Engineer: The target is a bacterial polymerase nucleotidyl transferase domain-containing protein: MKQTIINKLREFFTLQPVEKVWIFGSYSRGEESKESDIDILVRFDKSANVTLFKYISIVNALQSLLRKKIDLVEEGQLKDFAKDSAEQDKILIYERKA

The starting antibody Fv, with heavy (HC) and light (LC) chains each numbered sequentially, is: VH: QVQLQQSDAELVKPGASVKISCKASGYDLVYFSIHWVKQKPEQGLEWIGYIEQAEGDIKYNEKFKGKATLTADKSSSTAYMQLNSLTSEDSAVYFCKMGLLSYWGQGTTLTVSS VL: DIVMTQSQKFMSTSLGNRVSVTCKASQNIGNQLAWFQQKPGQSPKTLIYSASYRASGVPDRFTGSGSGTDFTLTINNVQSEDLAEYFCQQHKNYPWTFGGGTKLEIK

A model of the two together, with the target as the first chain:
């Protein structure tokens, strides 16, 4: 499953104002169904001024590219009950190096 | 499946203007930036600029400000580059591309000849 | 502007060999470098972005490495279809800038 999705995510995020991108949730564990959302954790560049419109544009572009529902979550914005499980199963797929 | 189709080659006189088109199929153009690149024979590649419709973002290489104008039409999924006040230095192959994604147009050859 | 330098204009190799194309940036660009392949009369084809990530459909024998100012595209087990020109491009700052290219010949 995952390598073609990972490749498309990497190609897309290379041009975005992001430092790191992870997959977590069912896709990271290999437990996804056809109906599963792709859960993506992102750390935006500190200097980025990411507007709500830019955020929505990223989600829409990814959904168009992957033909899947995307749950895009900024690092630090996970609800408390989800933080431990996401930290345990997240897989780094993209990193910008300074 | 994704294709960027550019308009046909152009032969024009110095001083004229030309408008090169880049039509996307397979993706919604509004969510992706379209970049334009100039390649002269036996010379390198030069980045001209990009247009990204979702935020109305346009950026030009300073070298091409006043020479190139980038626009796009959402309804036809087509990006355009207009080149003004053409000289022989503008003779080149011009490519459109979707950022760093693996989608390039086929190129449009522009020949400026007196 | 960030100047990208490919000091090797031409390289020759034989089928099956390993060849490395180098690229140097005039300032630190982190890992924000792409490699392109172009055959005569064709559009460039993206091989590598972010220094080491292969684009979709690019064979494993193409690998990218480096960070900062010094970058390398390595082609293992060179095939006849690898006869092309190879360009680097930085994508850290606008304007994006390209190296001058390296033409690979197969003897």
């Amino acid at each position: 499953m995952k390598q073609t999705i990972i490749n498309k995510l990497r190609e897309f995020f290379t041009l975005q104002p992001v430092e790191k991108v992870w997959i977590f949730g069912s896709y990271s564990r290999g437990e996804e169904s056809k109906e599963s959302d792709i859960d993506i954790l992102v750390r935006f560049d500190k200097s980025a001024n990411v507007t709500l419109f830019k955020y929505i544009s990223i989600v829409n572009a990814l959904q168009s590219l992957l033909r899947k529902k995307i749950d895009l979550v900024e690092e630090g914005q996970l609800k408390d009950f989800a933080k431990d499980s996401a930290e345990q199963d997240k897989i780094l797929i993209y990193e910008r190096k300074a | 499946q994704v294709q960027l189709q550019q308009s046909d080659a152009e032969l024009v006189k110095p001083g004229a203007s030309v408008k090169i088109s880049c039509k996307a199929s397979g993706y919604d153009l509004v969510y992706f930036s379209i970049h334009w690149v100039k390649q002269k024979p036996e010379q390198g590649l030069e980045w001209i600029g990009y247009i990204e419709q979702a935020e109305g973002d346009i950026k030009y290489n300073e070298k091409f400000k006043g020479k190139a104008t980038l626009t796009a039409d959402k309804s036809s999924s087509t990006a355009y580059m207009q080149l003004n006040s053409l000289t022989s230095e503008d003779s080149a192959v011009y490519f459109c591309k979707m950022g760093l994604l693996s989608y390039w147009g086929q190129g449009t050859t522009l020949t400026v000849s007196s | 502007d960030i100047v990208m330098t490919q000091s090797q204009k031409f390289m020759s190799t034989s089928l099956g060999n390993r060849v490395s194309v180098t690229c140097k940036a005039s300032q630190n660009i982190g890992n924000q470098l792409a490699w392109f392949q172009q055959k005569p009369g064709q559009s460039p084809k993206t091989l590598i972005y972010s220094a080491s990530y292969r684009a979709s459909g690019v064979p494993d024998r193409f690998t990218g490495s480096g960070s900062g100012t010094d970058f390398t595209l390595t082609i293992n087990n060179v095939q006849s279809e690898d006869l092309a020109e190879y360009f680097c491009q930085q994508h850290k700052n606008y304007p994006w800038t390209f190296g001058g290219g390296t033409k690979l010949e197969i003897k």

How does it sit?

Analyst: Mostly against two target helices. HC loops cover target F12, L15, F53, A61 and L65, while the LC runs from target N7, E11 and T14 across to Y94 through K97. All structures and binding effects here are computed, not measured, and may be mistaken. Each mutant is compared with the template, the best design so far.

Engineer: HC Y27 touches target L65, HC L100 touches target L15, LC S50 hydrogen-bonds to target T14, and HC S33 has no steady contact. Can I order HC Y27R/S33N/L100F with LC S50R without losing binding?

Analyst: No, predicted binding drops sharply, and no reliable pose emerges. Larger side chains may crowd the interface, but no single change can be blamed.

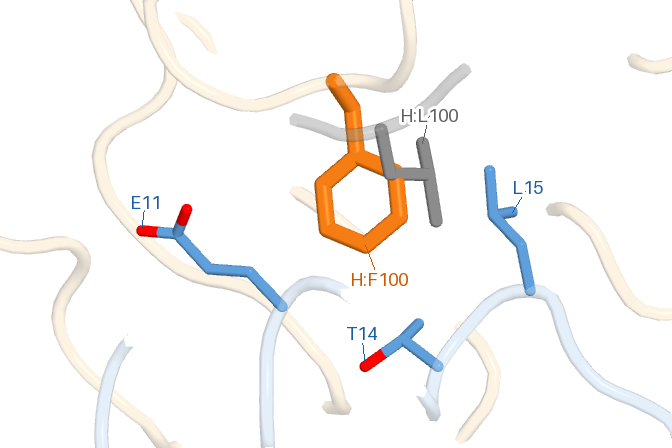
HC L100F overlaid on the template pose near target E11, T14 and L15, with the old side chain gray, the new orange and target residues blue. These views use one predicted model apiece and draw its polar contacts as dashes; only those that persist from model to model count as bonds in the text.

Engineer: HC L100 and L101 rest on target L15 and E11, HC E52 has no steady partner, and LC N31 contacts target E95 through K97. Does HC E52F/L100M/L101A with LC N31D weaken or strengthen binding?

Analyst: It strengthens predicted binding greatly and becomes the template. HC M100 lies against target E11, F12 and L65, while HC A101 makes a backbone hydrogen bond with target E11. HC F52 only grazes the target, and LC D31 sits by target R96 and K97. Flexible methionine plausibly suits the hydrophobic patch, and aspartate the basic loop, though the credit is shared.

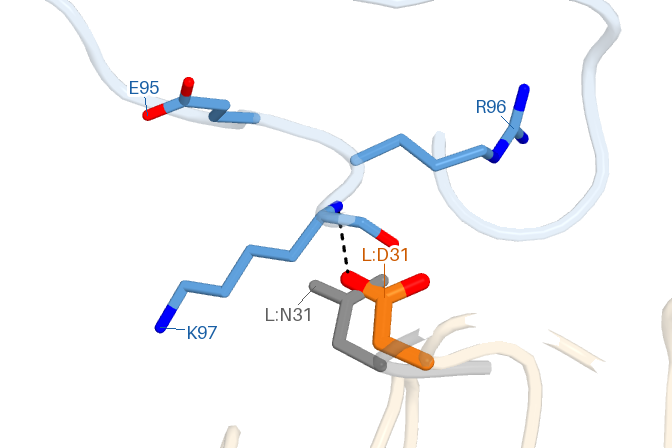
LC N31D beside target E95, R96 and K97.

Engineer: LC Q32 hydrogen-bonds to target R96, LC H91 touches target L15, and HC D57 has no lasting contact. Your call on HC D57S with LC Q32R/H91N: keep, cut or indifferent?

Analyst: Keep; predicted binding improves, making this the template. LC R32 forms a salt bridge with target D45, and LC D31 gains one with target R96. These pairs may offset the repulsion between LC R32 and target R96. LC N91 still touches target L15, and HC S57 stays free.

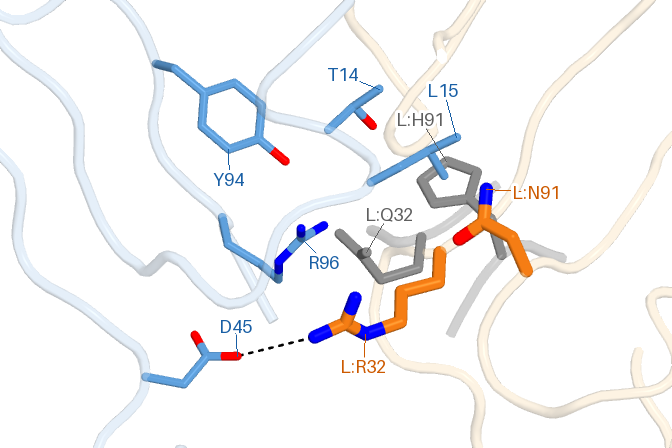
LC Q32R/H91N among target L15, D45, Y94 and R96.

Engineer: HC M100 nestles against target E11, F12 and L65. Briefly, how does HC M100G change binding?

Analyst: It erodes predicted binding severely. Glycine makes a backbone hydrogen bond with target F12, but the side-chain packing disappears, as does HC A101's hold on target E11. The patch probably needs a hydrophobic side chain to fill it.

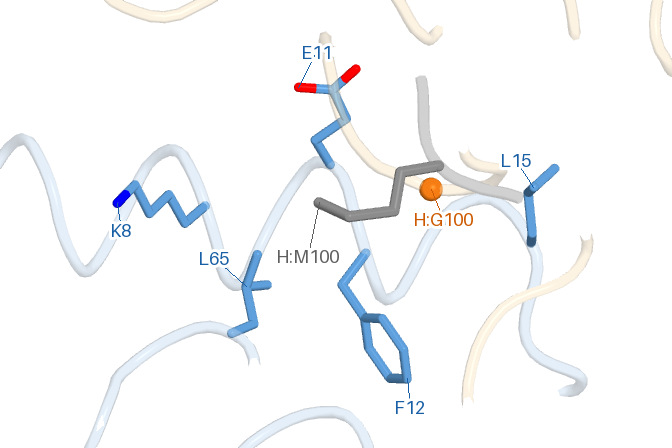
HC M100G near target E11, F12 and L65.

Engineer: HC D28 hydrogen-bonds to target S64, HC F32 covers target F12, A61 and L65, HC G99 grazes target L15, and LC D31 pairs with target R96. True or false: HC D28E/F32M/G99D with LC D31S favors binding.

Analyst: False; it is predicted to disfavor binding. HC E28 keeps its bond, but HC M32 retains only target F12, and HC D99 puts a charge against nonpolar target L15. LC S31 holds target K97 without the salt bridge. Any of these could contribute.

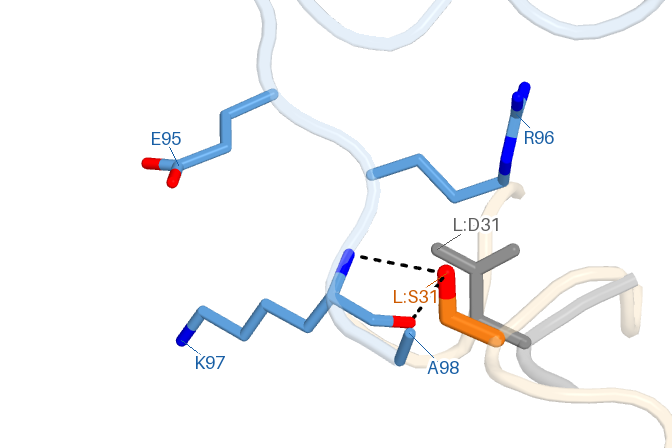
LC D31S beside target R96 and K97.

Engineer: LC W96 leans on target L15. Is LC W96L a downgrade?

Analyst: Yes, a large predicted downgrade. Leucine finds no steady contact, and HC F32, M100 and A101 each lose an interaction. The broad tryptophan ring may both reach target L15 and brace the HC loops.

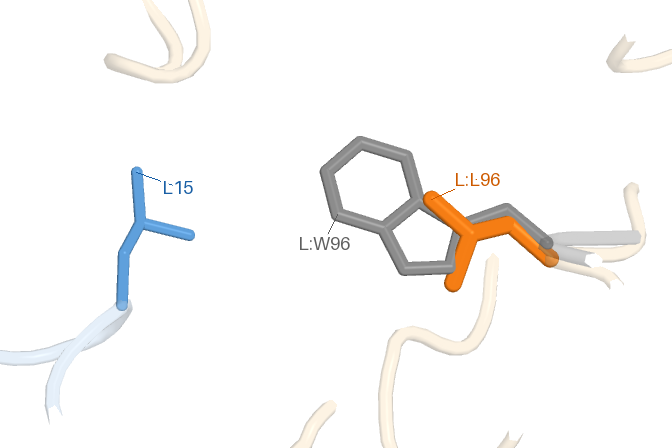
LC W96L with target L15.

Engineer: HC Y103 just brushes target K8 and L65. Can I safely order HC Y103R?

Analyst: Yes, predicted binding holds about steady, and the template stays. Arginine brushes the same residues plus target E11, without a salt bridge. This position seems too peripheral to matter much.

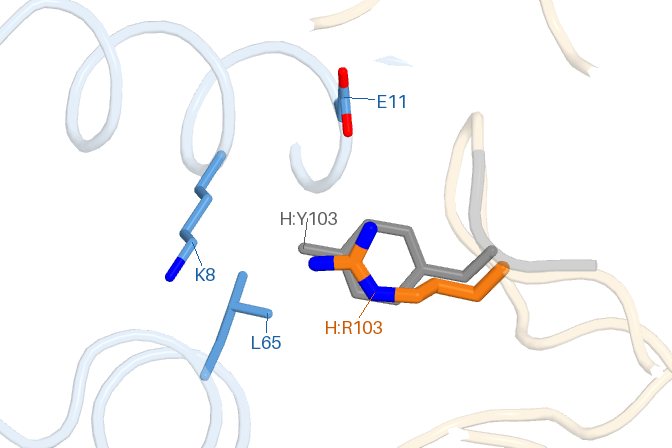
HC Y103R near target K8, E11 and L65.

Engineer: HC Y27 touches target S64. HC E55 contacts target F53 and S57 and forms a salt bridge with target K54, as LC D31 does with target R96. Does HC Y27H/E55D with LC D31N strengthen binding or weaken it?

Analyst: It weakens predicted binding greatly. HC H27 hydrogen-bonds to target S64, but HC D55, one carbon shorter, loses steady contact. Neutral LC N31 bonds to the target backbone without pairing charges. Losing both salt bridges is a plausible cause.

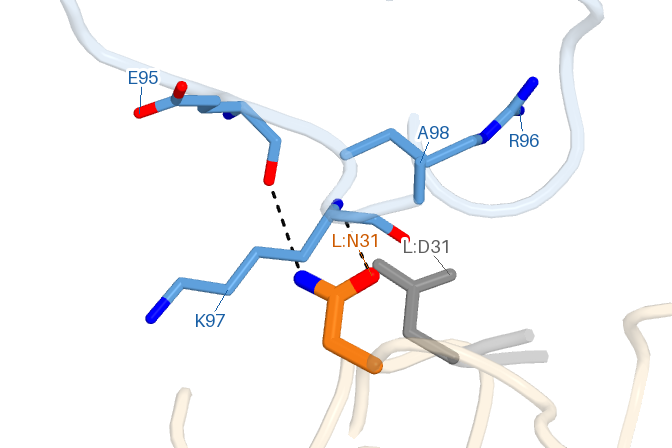
LC D31N beside target E95, R96 and K97.

Engineer: HC D28 bonds to target S64, HC F32 covers the patch around target F12, HC E55 pairs with target K54, and LC S56 meets target N7 and E11. Keep, cut or indifferent on HC D28T/F32W/E55M with LC S56N?

Analyst: Cut; predicted binding worsens greatly. HC W32 keeps the patch and bonds to target S64, and LC N56 bonds to target T4 and N7. However, HC T28 disengages and HC M55 cannot form a salt bridge, losses that may outweigh the gains.

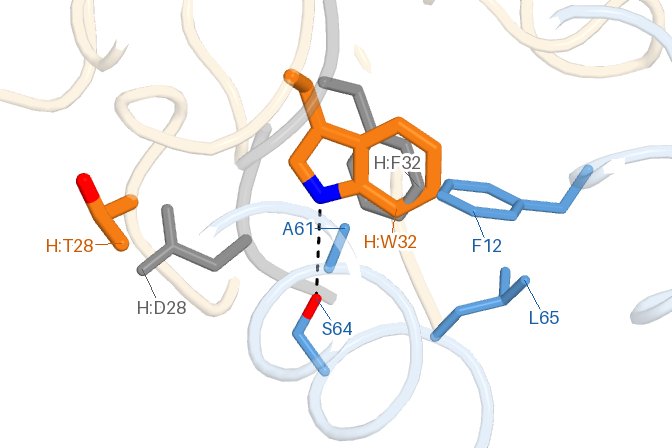
HC D28T/F32W near target F12, A61, S64 and L65.

Engineer: HC I34 has no steady contact with the target. What does HC I34M do to binding?

Analyst: It boosts predicted binding and becomes the template. Methionine makes no steady contact either, and hydrogen bonds to target R67 and S57 disappear, so contacts don't explain the gain. Better internal support for the loop is one guess.

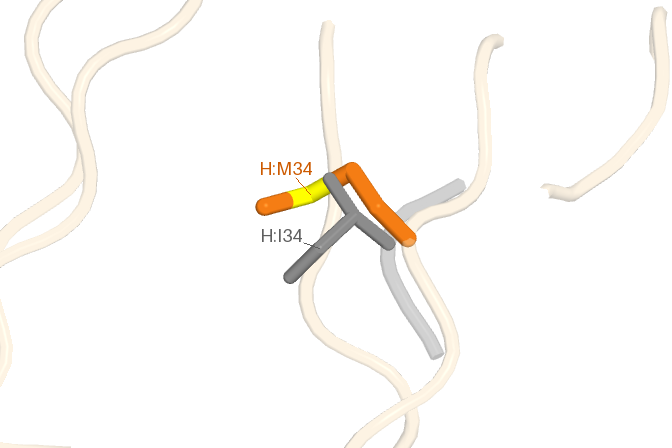
HC I34M, with no target residue close enough to draw.

Engineer: HC Y31 rests on target N60 and A61, LC R32 pairs with target D45, and LC Y53 contacts target R10, Y94 and E95. True or false: HC Y31T with LC R32H/Y53V favors binding.

Analyst: False; predicted binding falls steeply, with no dependable pose. Two aromatic rings and a salt-bridging arginine go together, probably removing support from both chains.

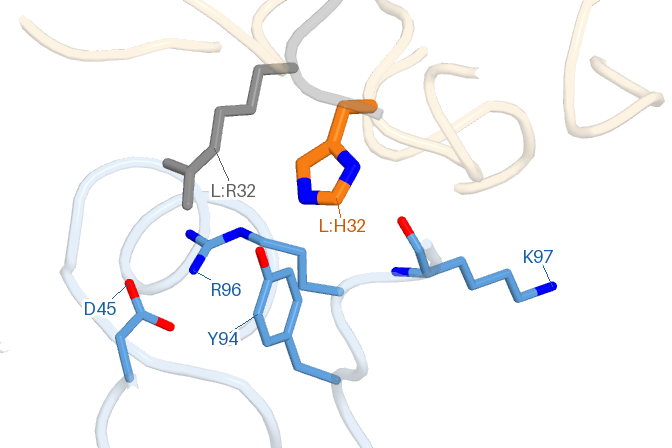
LC R32H near target D45, Y94 and R96.

Engineer: HC M100 fills the patch at target F12 and L65, HC A101 bonds to target E11's backbone, and HC Q53 has no steady partner. Should HC Q53T/M100P/A101I count as a downgrade?

Analyst: Yes, a major one in the prediction. HC P100 touches only target F12, HC I101 meets target E11 and L65 without the backbone bond, and HC T53 stays free. A rigid ring beside a branched side chain may distort the loop.

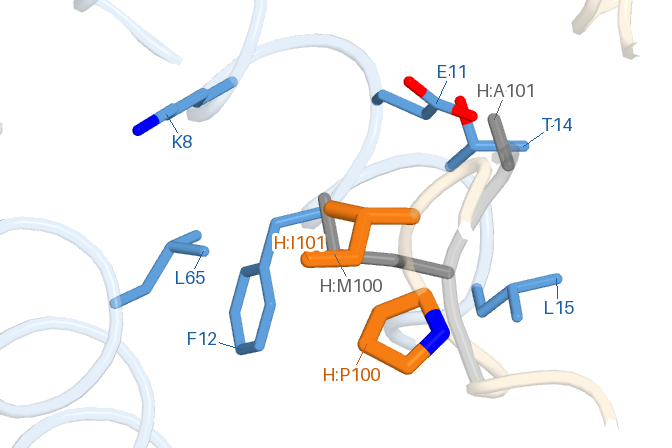
HC M100P/A101I near target E11, F12 and L65.

Engineer: HC A101 lies against target E11, bonded backbone to backbone. Can I order HC A101P without worry?

Analyst: No, binding is expected to drop heavily. Proline touches target E11, F12 and L65, but it has no amide hydrogen to donate, and the backbone bond vanishes. HC M100 also shifts from target F12 and L65 toward L15. Loop geometry seems to matter more than added packing.

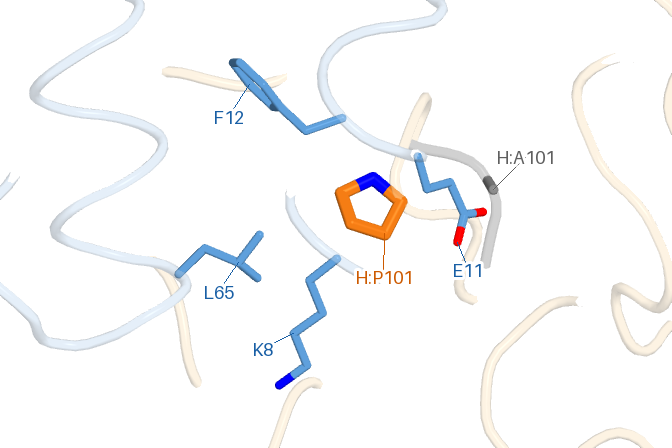
HC A101P near target E11, F12 and L65, with the old binder overlaid on the new pose.

Engineer: HC A101 bonds to target E11, which LC A55 grazes. LC D31 pairs with target R96, and LC W96 touches target L15. Is binding weaker or stronger with HC A101F and LC D31V/A55P/W96Q?

Analyst: Far weaker, by prediction, and the placement becomes uncertain. The cause can't be isolated, though losing the tryptophan was already costly in LC W96L.

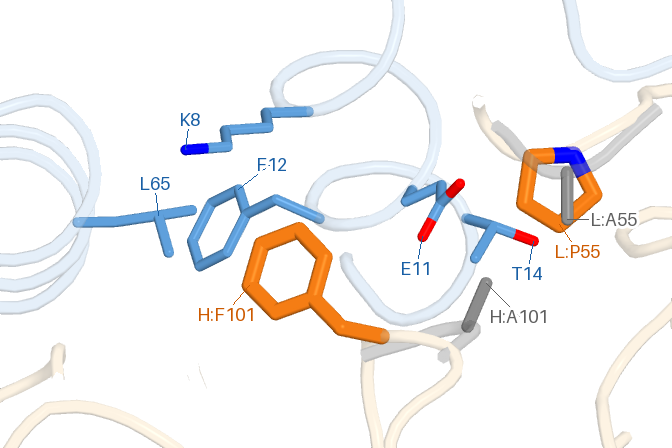
HC A101F and LC A55P overlaid on the template pose near target E11, F12 and T14.

Engineer: HC F52 skims target K54 and S57, LC D31 holds target R96 and K97, and LC Y53 lies on target R10 and Y94. What's your call on HC F52I with LC D31E/Y53G?

Analyst: Cut; predicted binding is much worse, with no convincing pose. Glutamate preserves the charge but lengthens the reach, while glycine removes a whole ring. The ring's loss is a reasonable but unproven suspect.

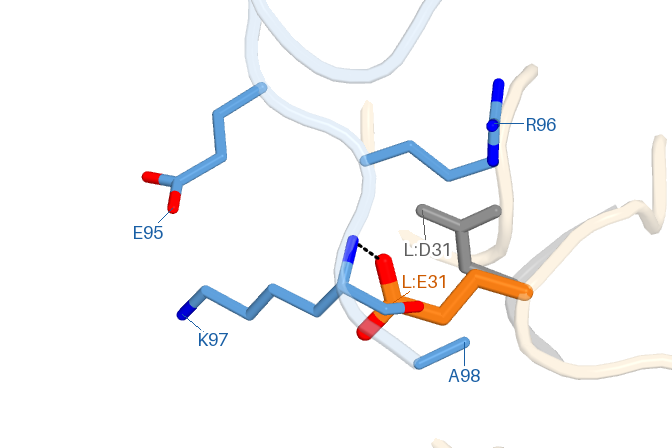
LC D31E beside target R96 and K97.

Engineer: HC Y27 grazes target S64 and L65, HC A54 grazes target F53 and S57, HC F32 covers the hydrophobic patch, and LC D31 holds target R96 and K97. How does HC Y27R/F32Q/A54K with LC D31F affect binding?

Analyst: It erodes predicted binding badly, and the antibody docks differently. HC Q32 bonds to target S85 and HC K54 pairs with target D39, while HC R27 and LC F31 merely brush target D84 and Q3. The original site probably loses too much hydrophobic and charge matching.

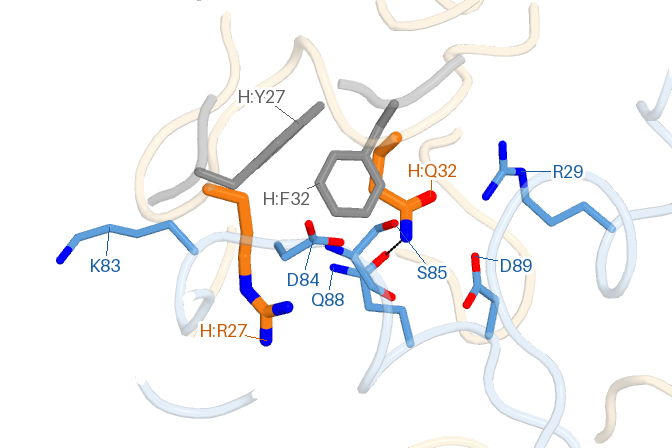
HC Y27R/F32Q near target D84 and S85, with the old binder overlaid on the new pose.

Engineer: Framework residue LC Y49 lies across target R10, E11 and T14. True or false: LC Y49K favors binding.

Analyst: False; it is predicted to hurt binding greatly, leaving no trustworthy pose. Lysine might seem suited to target E11, but target R10 is adjacent, and a thin chain likely cannot replace a flat ring against the helix.

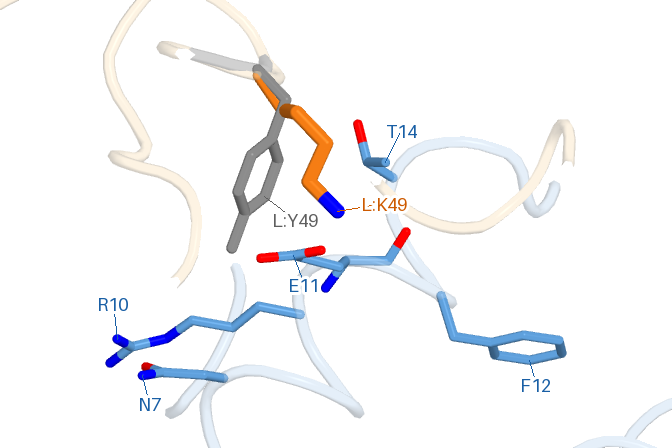
LC Y49K overlaid on the template pose near target R10, E11 and T14.

Engineer: Which design comes out best?

Analyst: The one carrying HC I34M/E52F/D57S/L100M/L101A and LC N31D/Q32R/H91N. It is predicted to bind far better than the start, with a confidently modelled interface: VH: QVQLQQSDAELVKPGASVKISCKASGYDLVYFSMHWVKQKPEQGLEWIGYIFQAEGSIKYNEKFKGKATLTADKSSSTAYMQLNSLTSEDSAVYFCKMGMASYWGQGTTLTVSS VL: DIVMTQSQKFMSTSLGNRVSVTCKASQNIGDRLAWFQQKPGQSPKTLIYSASYRASGVPDRFTGSGSGTDFTLTINNVQSEDLAEYFCQQNKNYPWTFGGGTKLEIK

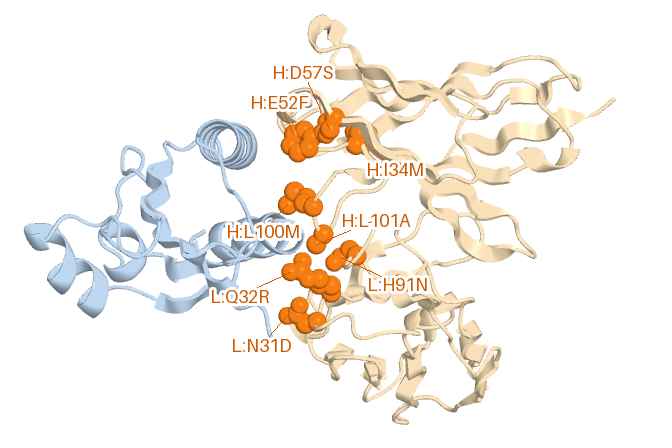
The final complex, with the target pale blue, the binder pale orange and side chains differing from the start as orange spheres.

Engineer: What does this target want from a binder?

Analyst: The predictions favor hydrophobic cover for target F12, A61 and L65, supplied by HC M100 and F32, beside a small HC A101 whose backbone bonds to target E11. They favor aromatic rings at LC W96, against target L15, and LC Y49, along the helix. HC M34 helps indirectly.

Around that core, they favor matched charges: LC D31 with target R96, LC R32 with target D45, and HC E55 with target K54. Support for those, and for HC F32 and the tyrosines at HC 31 and LC 53, comes only from combined changes.

The clearest things to avoid are glycine at HC 100, proline at HC 101, and trading away the rings at LC 49 or LC 96.